# Fitting a minibinder to the penicillinase repressor

A tryptophan near the C-terminus of the penicillinase repressor from Clostridia marks one edge of our target site, a largely helical surface of mixed hydrophobic and charged residues. Facing it is a four-helix minibinder of 68 residues. Every structure and every verdict on binding here is predicted, not measured.

Target sequence: MNSKNKISEAELEIMKIVWERQEAVASSDIVGILKKRCGWEDTTVYTMLSKLVKKGALLREKKAVSYYSAALSEEEYTLEQTERLIDRLFSGDSRQLVSMLVENNKISREDIHSLRQFWEDETDG

Starting binder: SDESKELLVAAFLGALQKGNPRLYDIIEWAIEATGNEEILEAFRRMREAYEATGDKDPVRRFLRFLAS

Predicted complex (target, then binder):
């Protein structure tokens, strides 16, 4: 289930760490990295980790210490942000804009075919 | 769903994830057509930074800017 809540700029720093690792990351590693990069206090990081779990962006797994993995993939995040961008920039005018791209030779029939195939691959899995 | 919207999302996603110069040109023109000078300038700055280094961080910042 995709989260409807925005991931803040600060929270995105945590997501970047988790997305880069490809496997679950210990809370102490996340805290250490963010203290070095951003000077954040431990409590700030733990608060954001809790919020990201609540939003469904992270999964928390408690062993000897807590480990975090991405529930929201970077690909899913990028798709969601791109859909919001298109909604904000081109709401209601998408058909007219595409027509203008075609009329001004900014997009070809081959481009359209390739983009439809790409869209199907990204949304159907 | 709106087929035209899907096409635009596909173009943006392809350009932002893959760095395809043709898709970047298409998107820049589309943004220019909206008349939004602030977004157009932000897109151009992002494009210049990405083309210079191949670093995705400018792309992430651009997406965050527009989501705000």
């Amino acid at each position: 289930m995709n989260s409807k809540n925005k991931i803040s700029e600060a929270e995105l720093e945590i997501m970047k760490i988790v997305w880069e690792r490809q496997e679950a990351v210990a809370s102490s590693d996340i805290v250490g990295i963010l203290k070095k990069r951003c000077g954040w206090e431990d409590t700030t990081v733990y608060t954001m980790l809790s919020k990201l779990v609540k939003k469904g962006a992270l999964l928390r797994e408690k062993k000897a210490v807590s480990y975090y993995s991405a529930a929201l993939s970077e690909e899913e995040y990028t798709l969601e942000q791109t859909e919001r961008l298109i909604d904000r920039l081109f709401s209601g005018d998408s058909r007219q804009l595409v027509s203008m791209l075609v009329e001004n030779n900014k997009i070809s029939r081959e481009d359209i075919h390739s983009l439809r195939q790409f869209w199907e691959d990204e949304t159907d899995g | 769903s709106d087929e035209s919207k899907e096409l635009l999302v596909a173009a943006f996603l392809g350009a932002l994830q893959k760095g395809n110069p043709r898709l970047y040109d298409i998107i820049e023109w589309a943004i220019e057509a909206t008349g939004n000078e602030e977004i157009l300038e932000a897109f151009r700055r992002m494009r210049e930074a990405y083309e210079a280094t191949g670093d995705k961080d400018p792309v992430r910042r651009f997406l965050r800017f527009l989501a705000s």

Each round makes its replacements in the binder, working from the best design so far, and only an improvement is carried forward.

## The outlying contacts of helices 2, 3 and 4

Q: What happens when we change alanine 33 to isoleucine and isoleucine 39 to tryptophan?

A: The pair is strongly disfavored by the calculation. Binder Ala33 grazes target Leu97 and Met100, and binder Ile39 rests on target Leu89. With both enlarged, the binder cannot be placed reliably. Crowding is plausible, but either replacement could be responsible.

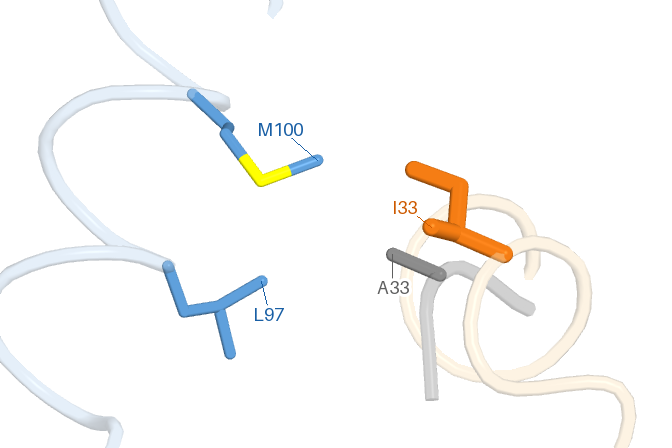
Alanine 33 to isoleucine, overlaid on the earlier pose, with the old side chain gray, the new one orange, and target Leu97 and Met100 blue. Only one of the repeated predictions is pictured each time, with dashes for its possible hydrogen bonds; the text counts only contacts that most of the models share.

Q: How does helix 4 respond to arginine 60 to tyrosine and arginine 64 to leucine?

A: This variant outperforms the start in silico and becomes the best design so far. Binder Tyr60 trades a salt bridge to target Glu74 for a hydrogen bond, stays against Lys16, and reaches the target's Leu12 and Trp19. Binder Leu64 settles on target Glu9 and Leu12, where arginine made only glancing contact with the site. Added nonpolar contact may help, though the credit cannot be divided.

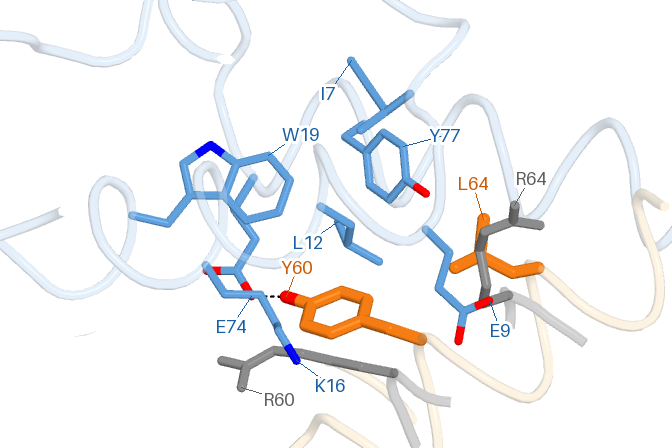
Arginine 60 to tyrosine and arginine 64 to leucine, with target Glu9, Leu12, Lys16, Trp19 and Glu74.

Q: What about serine 1 to aspartate with leucine 64 to glutamine?

A: It underperforms in silico. Binder residue 1 only brushes target Arg95 in either form. Binder Gln64 retains target Glu9 and Leu12 and adds hydrogen bonds to Tyr77 and the Ile7 backbone, but binder Arg61 loses its salt bridge to target Glu9. The new bonds may not repay the cost of taking an amide out of water.

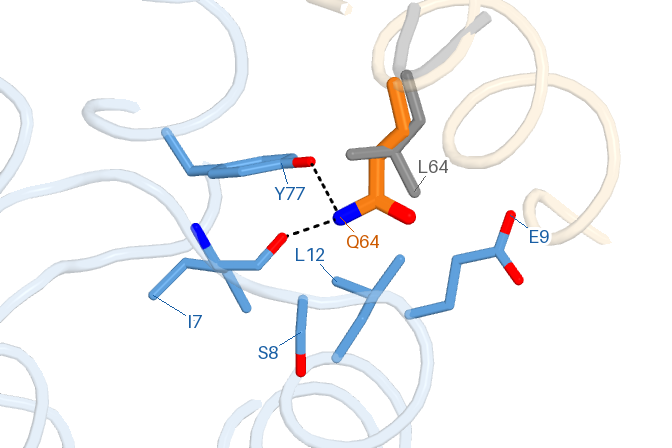
Leucine 64 to glutamine, with target Ile7, Glu9, Leu12 and Tyr77.

## Helix 1 and the contacts around it

Q: Suppose we change alanine 10 to tyrosine and leucine 16 to tyrosine?

A: The calculation disfavors this heavily and finds no trustworthy arrangement of the complex. Binder Ala10 normally sits against target Leu115 and Trp119, while binder Leu16 hardly reaches target Thr82. A ring may not fit where a methyl group sat, but the pair does not isolate that effect.

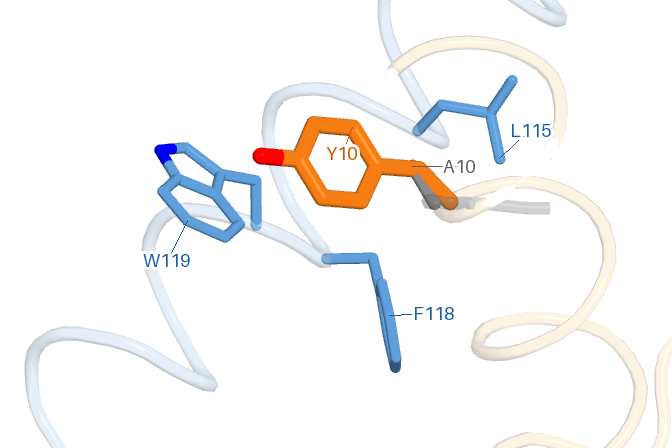
Alanine 10 to tyrosine, with target Leu115, Phe118 and Trp119.

Q: What follows from tryptophan 29 to arginine and tyrosine 60 to arginine?

A: The design underperforms by a wide margin in silico. Beforehand, binder Trp29 lies on target Leu101 and Lys106, and binder Tyr60 on the target patch around Trp19. Afterwards the pose is too uncertain to say what either arginine does, or which carries the blame.

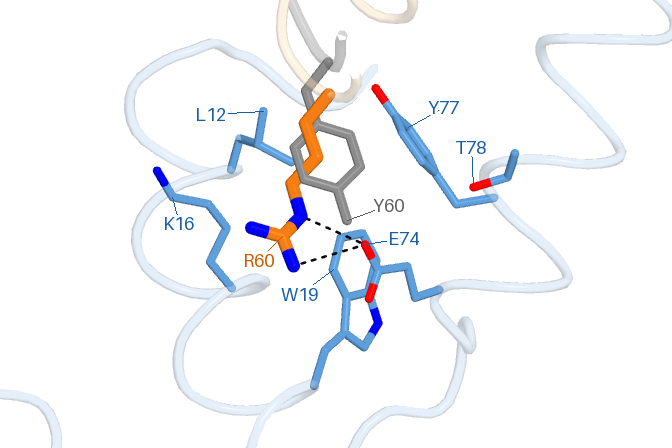
Tyrosine 60 to arginine, with target Leu12, Lys16, Trp19 and Glu74.

Q: How do leucine 13 to aspartate and arginine 22 to glutamate fare?

A: Together they are disfavored by the calculation. Binder Asp13 hydrogen-bonds to target Thr78 and the Leu79 backbone, but gives up leucine's contact with target Phe118. Binder Glu22 loses arginine's salt bridge to target Asp111 and its hydrogen bond to the Lys106 backbone. Both the reversed charge and the lost hydrophobic contact could contribute.

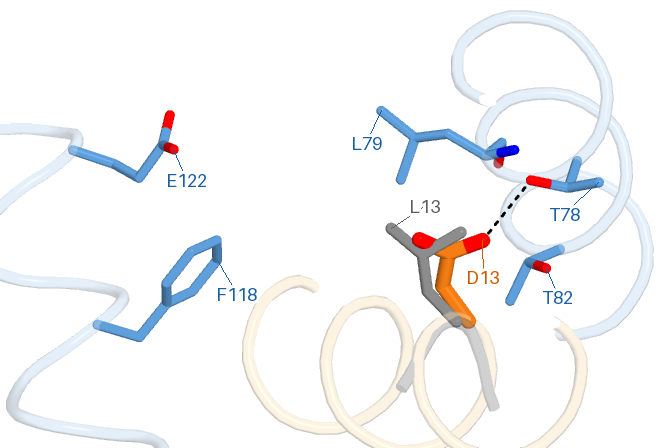
Leucine 13 to aspartate, with target Thr78, Leu79, Thr82 and Phe118.

Q: What does leucine 66 to alanine do on its own?

A: It is favored by the calculation and joins Tyr60 and Leu64 in the best design so far. Binder Ala66 keeps the backbone hydrogen bond to target Arg88 but lets go of target Leu85, which the binder's Phe62 and Ala67 now touch. Binder Leu63 gains target Thr78, while binder Leu64 leaves target Leu12. The smaller side chain perhaps lets helix 4 seat itself more comfortably.

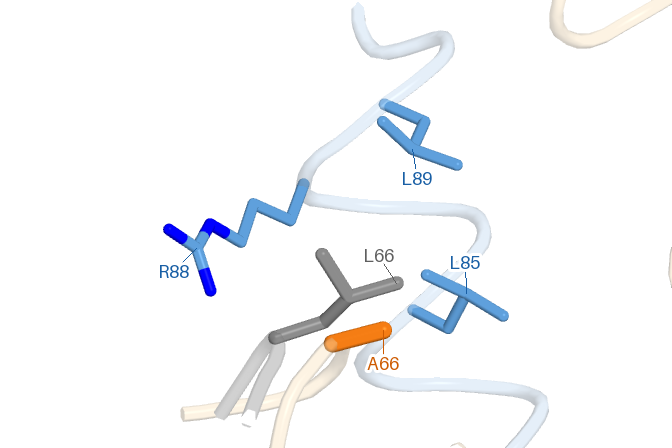
Leucine 66 to alanine, with target Leu85, Arg88 and Leu89.

## Around the target's hydrophobic patch

Q: Where do leucine 8 to serine and leucine 16 to asparagine take us?

A: The result is strongly disfavored by the calculation. Binder Leu8 nestles among target Ile86, Phe90, Ser94, Leu97 and Val98, whereas neither new polar residue holds a lasting contact. Since binder Leu16 scarcely meets the target, position 8 is the likelier cause, though position 16 could matter to the binder's own fold.

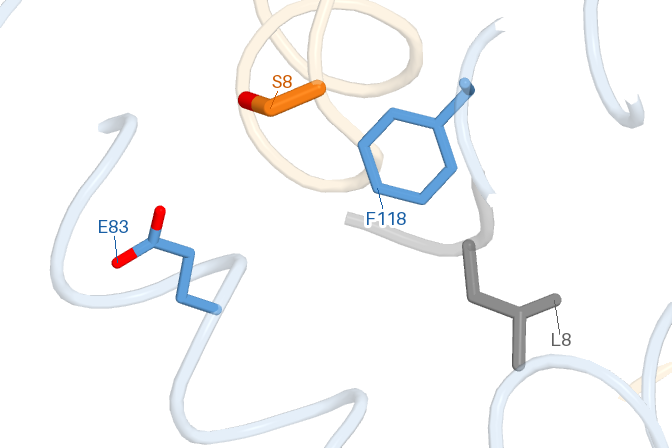
Leucine 8 to serine, with the old binder overlaid on the new pose beside target Glu83 and Phe118.

Q: What if tryptophan 29 to arginine is made alone?

A: It underperforms in silico. In the best design so far, the binder's indole ring spreads across target Met100, Leu101, Asn104 and Lys106. Arginine merely skims that lysine. A broad ring presumably suits this surface better than a flexible, positive side chain beside another positive charge.

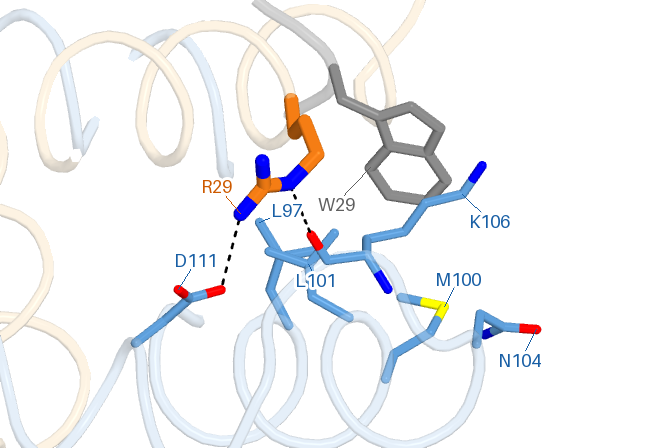
Tryptophan 29 to arginine, with target Met100, Leu101, Asn104 and Lys106.

Q: What comes of serine 4 to asparagine and alanine 11 to tryptophan?

A: The calculation disfavors the combination. Binder Trp11 extends beyond target Leu115 to Ile107 and Ile112, while binder Asn4 loses target Ser94. The binder's Leu8, Val9 and Leu13 also part from target Ser94, Trp119 and Phe118, respectively. Extra bulk may gain local contact by displacing the rest of the helix.

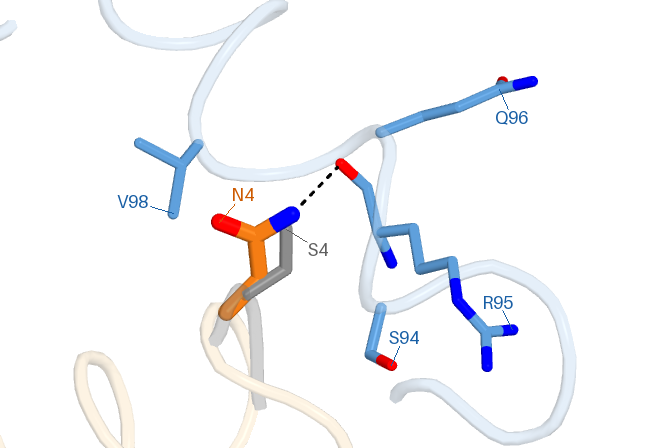
Serine 4 to asparagine, with target Ser94, Arg95 and Val98.

Q: And leucine 7 to proline with leucine 64 to glutamate?

A: This pair underperforms severely in silico. Binder Leu7 lies against target Ile112 and Leu115; proline only grazes the latter, and binder Glu3 loses its salt bridge to target Arg116. Binder Glu64 shifts from target Glu9 to Lys6 and hydrogen-bonds to target Tyr77 and Gln81. Proline lacks a backbone NH and may distort helix 1, though the glutamate could share the blame.

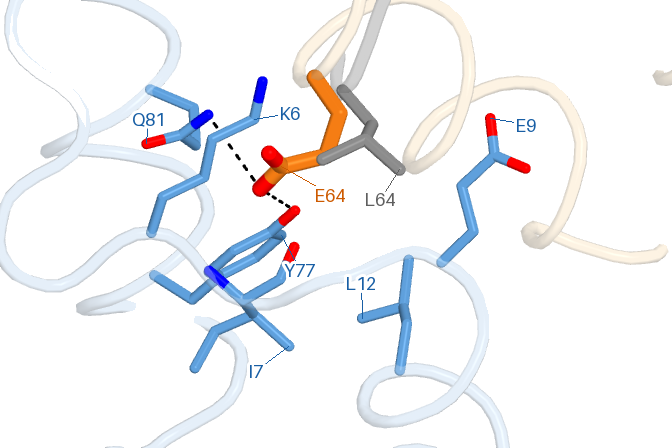
Leucine 64 to glutamate, with target Lys6, Glu9, Tyr77 and Gln81.

Q: How does leucine 8 to histidine fare by itself?

A: The calculation disfavors it sharply. Of the target pocket around leucine, histidine retains only a faint touch on Ser94. Binder Glu6 loses target Trp119, and binder Leu13 loses target Leu79 and Phe118; new contacts from helices 3 and 4 do not compensate. This isolates position 8 and, in line with the serine variant, suggests that the pocket needs a nonpolar occupant.

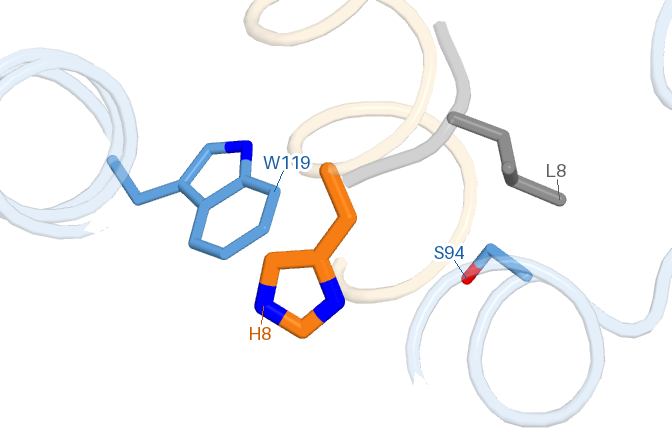
Leucine 8 to histidine, with the old binder overlaid on the new pose beside target Ser94 and Trp119.

## The target's central helix and Trp119

Q: What is the effect of valine 9 to leucine with tyrosine 60 to arginine?

A: The variant outperforms the best design so far in silico, and both replacements are carried forward. Binder Leu9 keeps target Glu83, Ile86 and Trp119 and adds Thr82, although binder Leu8 loses target Ile86. Binder Arg60 gives up target Leu12 and Trp19 but forms salt bridges with Glu20 and Glu74. Either replacement could supply the gain, but Arg60 is evidently acceptable here, despite its earlier showing alongside Arg29.

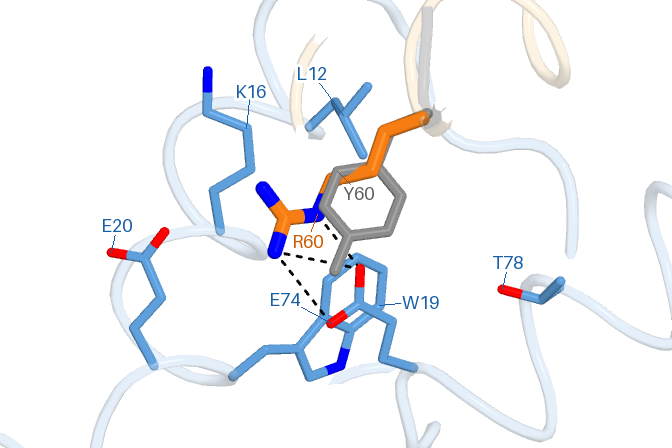
Tyrosine 60 to arginine, with target Lys16, Trp19, Glu20 and Glu74.

Q: What do leucine 9 to alanine and phenylalanine 12 to tyrosine bring?

A: They are disfavored by the calculation. Binder Ala9 reaches only target Trp119. Binder Tyr12 keeps target Thr82 and Leu85 but loses Ile86 and Phe90. Shortening one side chain and adding a hydroxyl to the other probably leaves this hydrophobic surface less well covered.

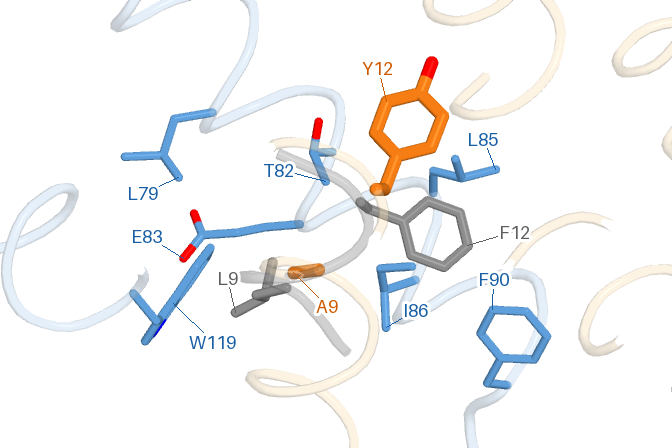
Leucine 9 to alanine and phenylalanine 12 to tyrosine, with target Thr82, Leu85, Ile86, Phe90 and Trp119.

Q: Suppose we take glutamate 6 to arginine and leucine 23 to glycine?

A: In silico, the design underperforms. Binder Arg6 stays on target Trp119 and adds a hydrogen bond involving the backbone, but binder Gly23 has no side chain to replace leucine's contact with target Leu115. That gap, along with glycine's tendency to loosen helices, may explain the result, although the arginine is not cleared.

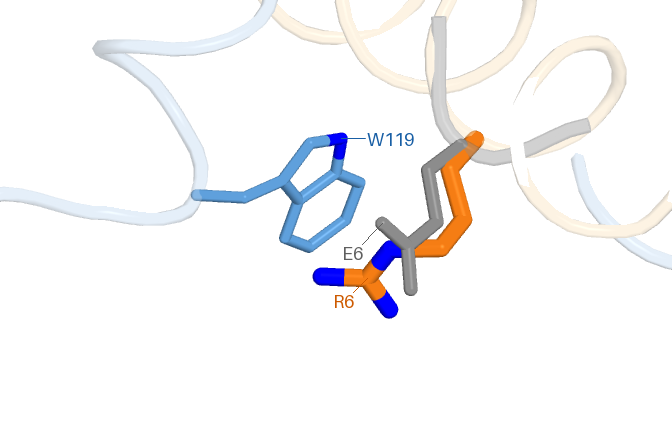
Glutamate 6 to arginine, with target Trp119.

Q: What about isoleucine 26 to valine and leucine 63 to phenylalanine?

A: These are heavily disfavored by the calculation. Binder Val26 meets target Leu101, where isoleucine only brushed the target, and binder Phe63 adds target Thr82 to Thr78 and Gln81. Meanwhile binder Arg60 loses its salt bridge to target Glu20 and lies near the like charge of target Lys16, and binder Ala66 loses a regained contact with target Leu85. Helix 4 may shift, but the contacts do not fully explain so large a drop.

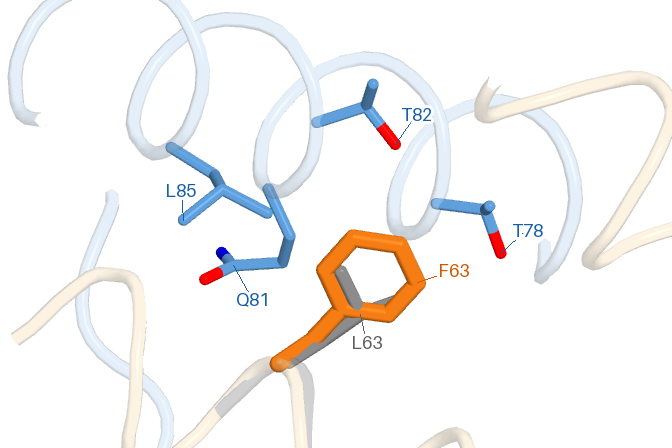
Leucine 63 to phenylalanine, with target Thr78, Gln81, Thr82 and Leu85.

Q: What does glutamate 6 to tyrosine do alone?

A: It underperforms greatly in silico. Both side chains lie against target Trp119. Elsewhere, binder Leu9 gains target Leu79 and binder Leu7 loses target Val98. These modest changes leave the size of the penalty unexplained.

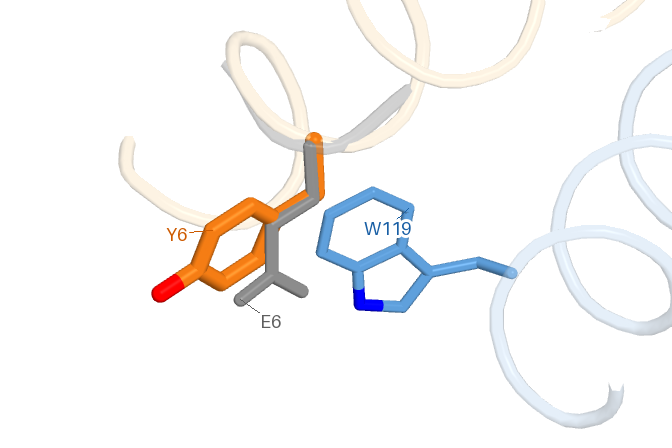
Glutamate 6 to tyrosine, with target Trp119.

Q: How do leucine 9 to valine and phenylalanine 12 to leucine compare with the best design so far?

A: The calculation disfavors them. Binder Val9 touches the same target residues as leucine, while binder Leu12 loses target Ile86 and Phe90, just as tyrosine did. This hints that phenylalanine's shape fits best, although position 9 changes in both comparisons.

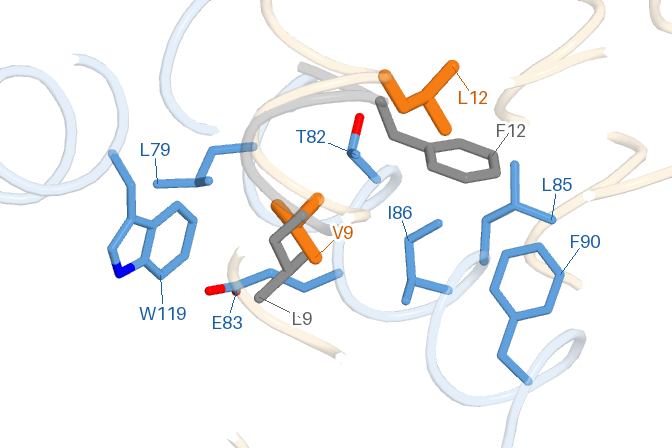
Leucine 9 to valine and phenylalanine 12 to leucine, with target Thr82, Leu85, Ile86 and Phe90.

## The whole interface

The best design overall differs from the start by valine 9 to leucine, arginine 64 to leucine and leucine 66 to alanine, with position 60 back at arginine. It far outperforms the start in silico, and its interface is predicted with confidence.

Its sequence is: SDESKELLLAAFLGALQKGNPRLYDIIEWAIEATGNEEILEAFRRMREAYEATGDKDPVRRFLLFAAS

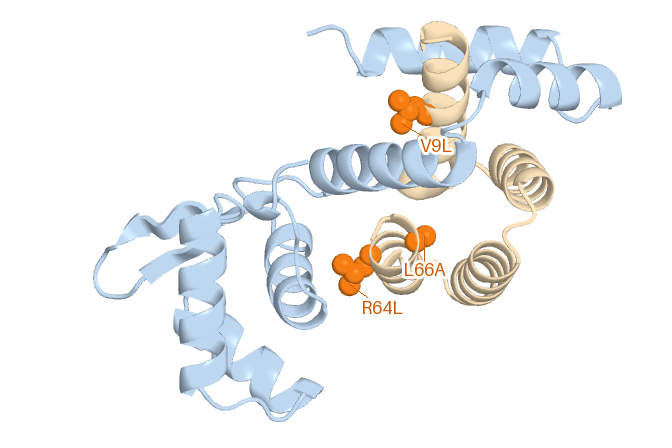
The whole final complex, with the target pale blue, the binder pale orange, and side chains that differ from the start as orange spheres.

The predictions favor a hydrophobic face on binder helix 1. Leu8, facing target Phe90, Leu97 and Val98, has the clearest support. Paired replacements also point to leucines at binder positions 7, 9 and 13, phenylalanine at 12, and small residues at 10 and 11. Beside target Trp119, glutamate at binder position 6 is much preferred to tyrosine.

On helix 2, the predictions favor the binder's broad Trp29 ring against target Leu101 and Lys106 and, less certainly, binder Leu23 on target Leu115 and binder Arg22 opposite target Asp111. On helix 4 they favor a small Ala66 and, on paired evidence, leucines at 63 and 64, while position 60 can hold arginine or tyrosine depending on context.

They argue against polar residues in the hydrophobic pocket and, more tentatively, against proline or glycine in the contact helices and extra bulk where alanines already meet the target. Additional contacts or hydrogen bonds at one position do not ensure better predicted binding, particularly when the rest of the interface loses its own.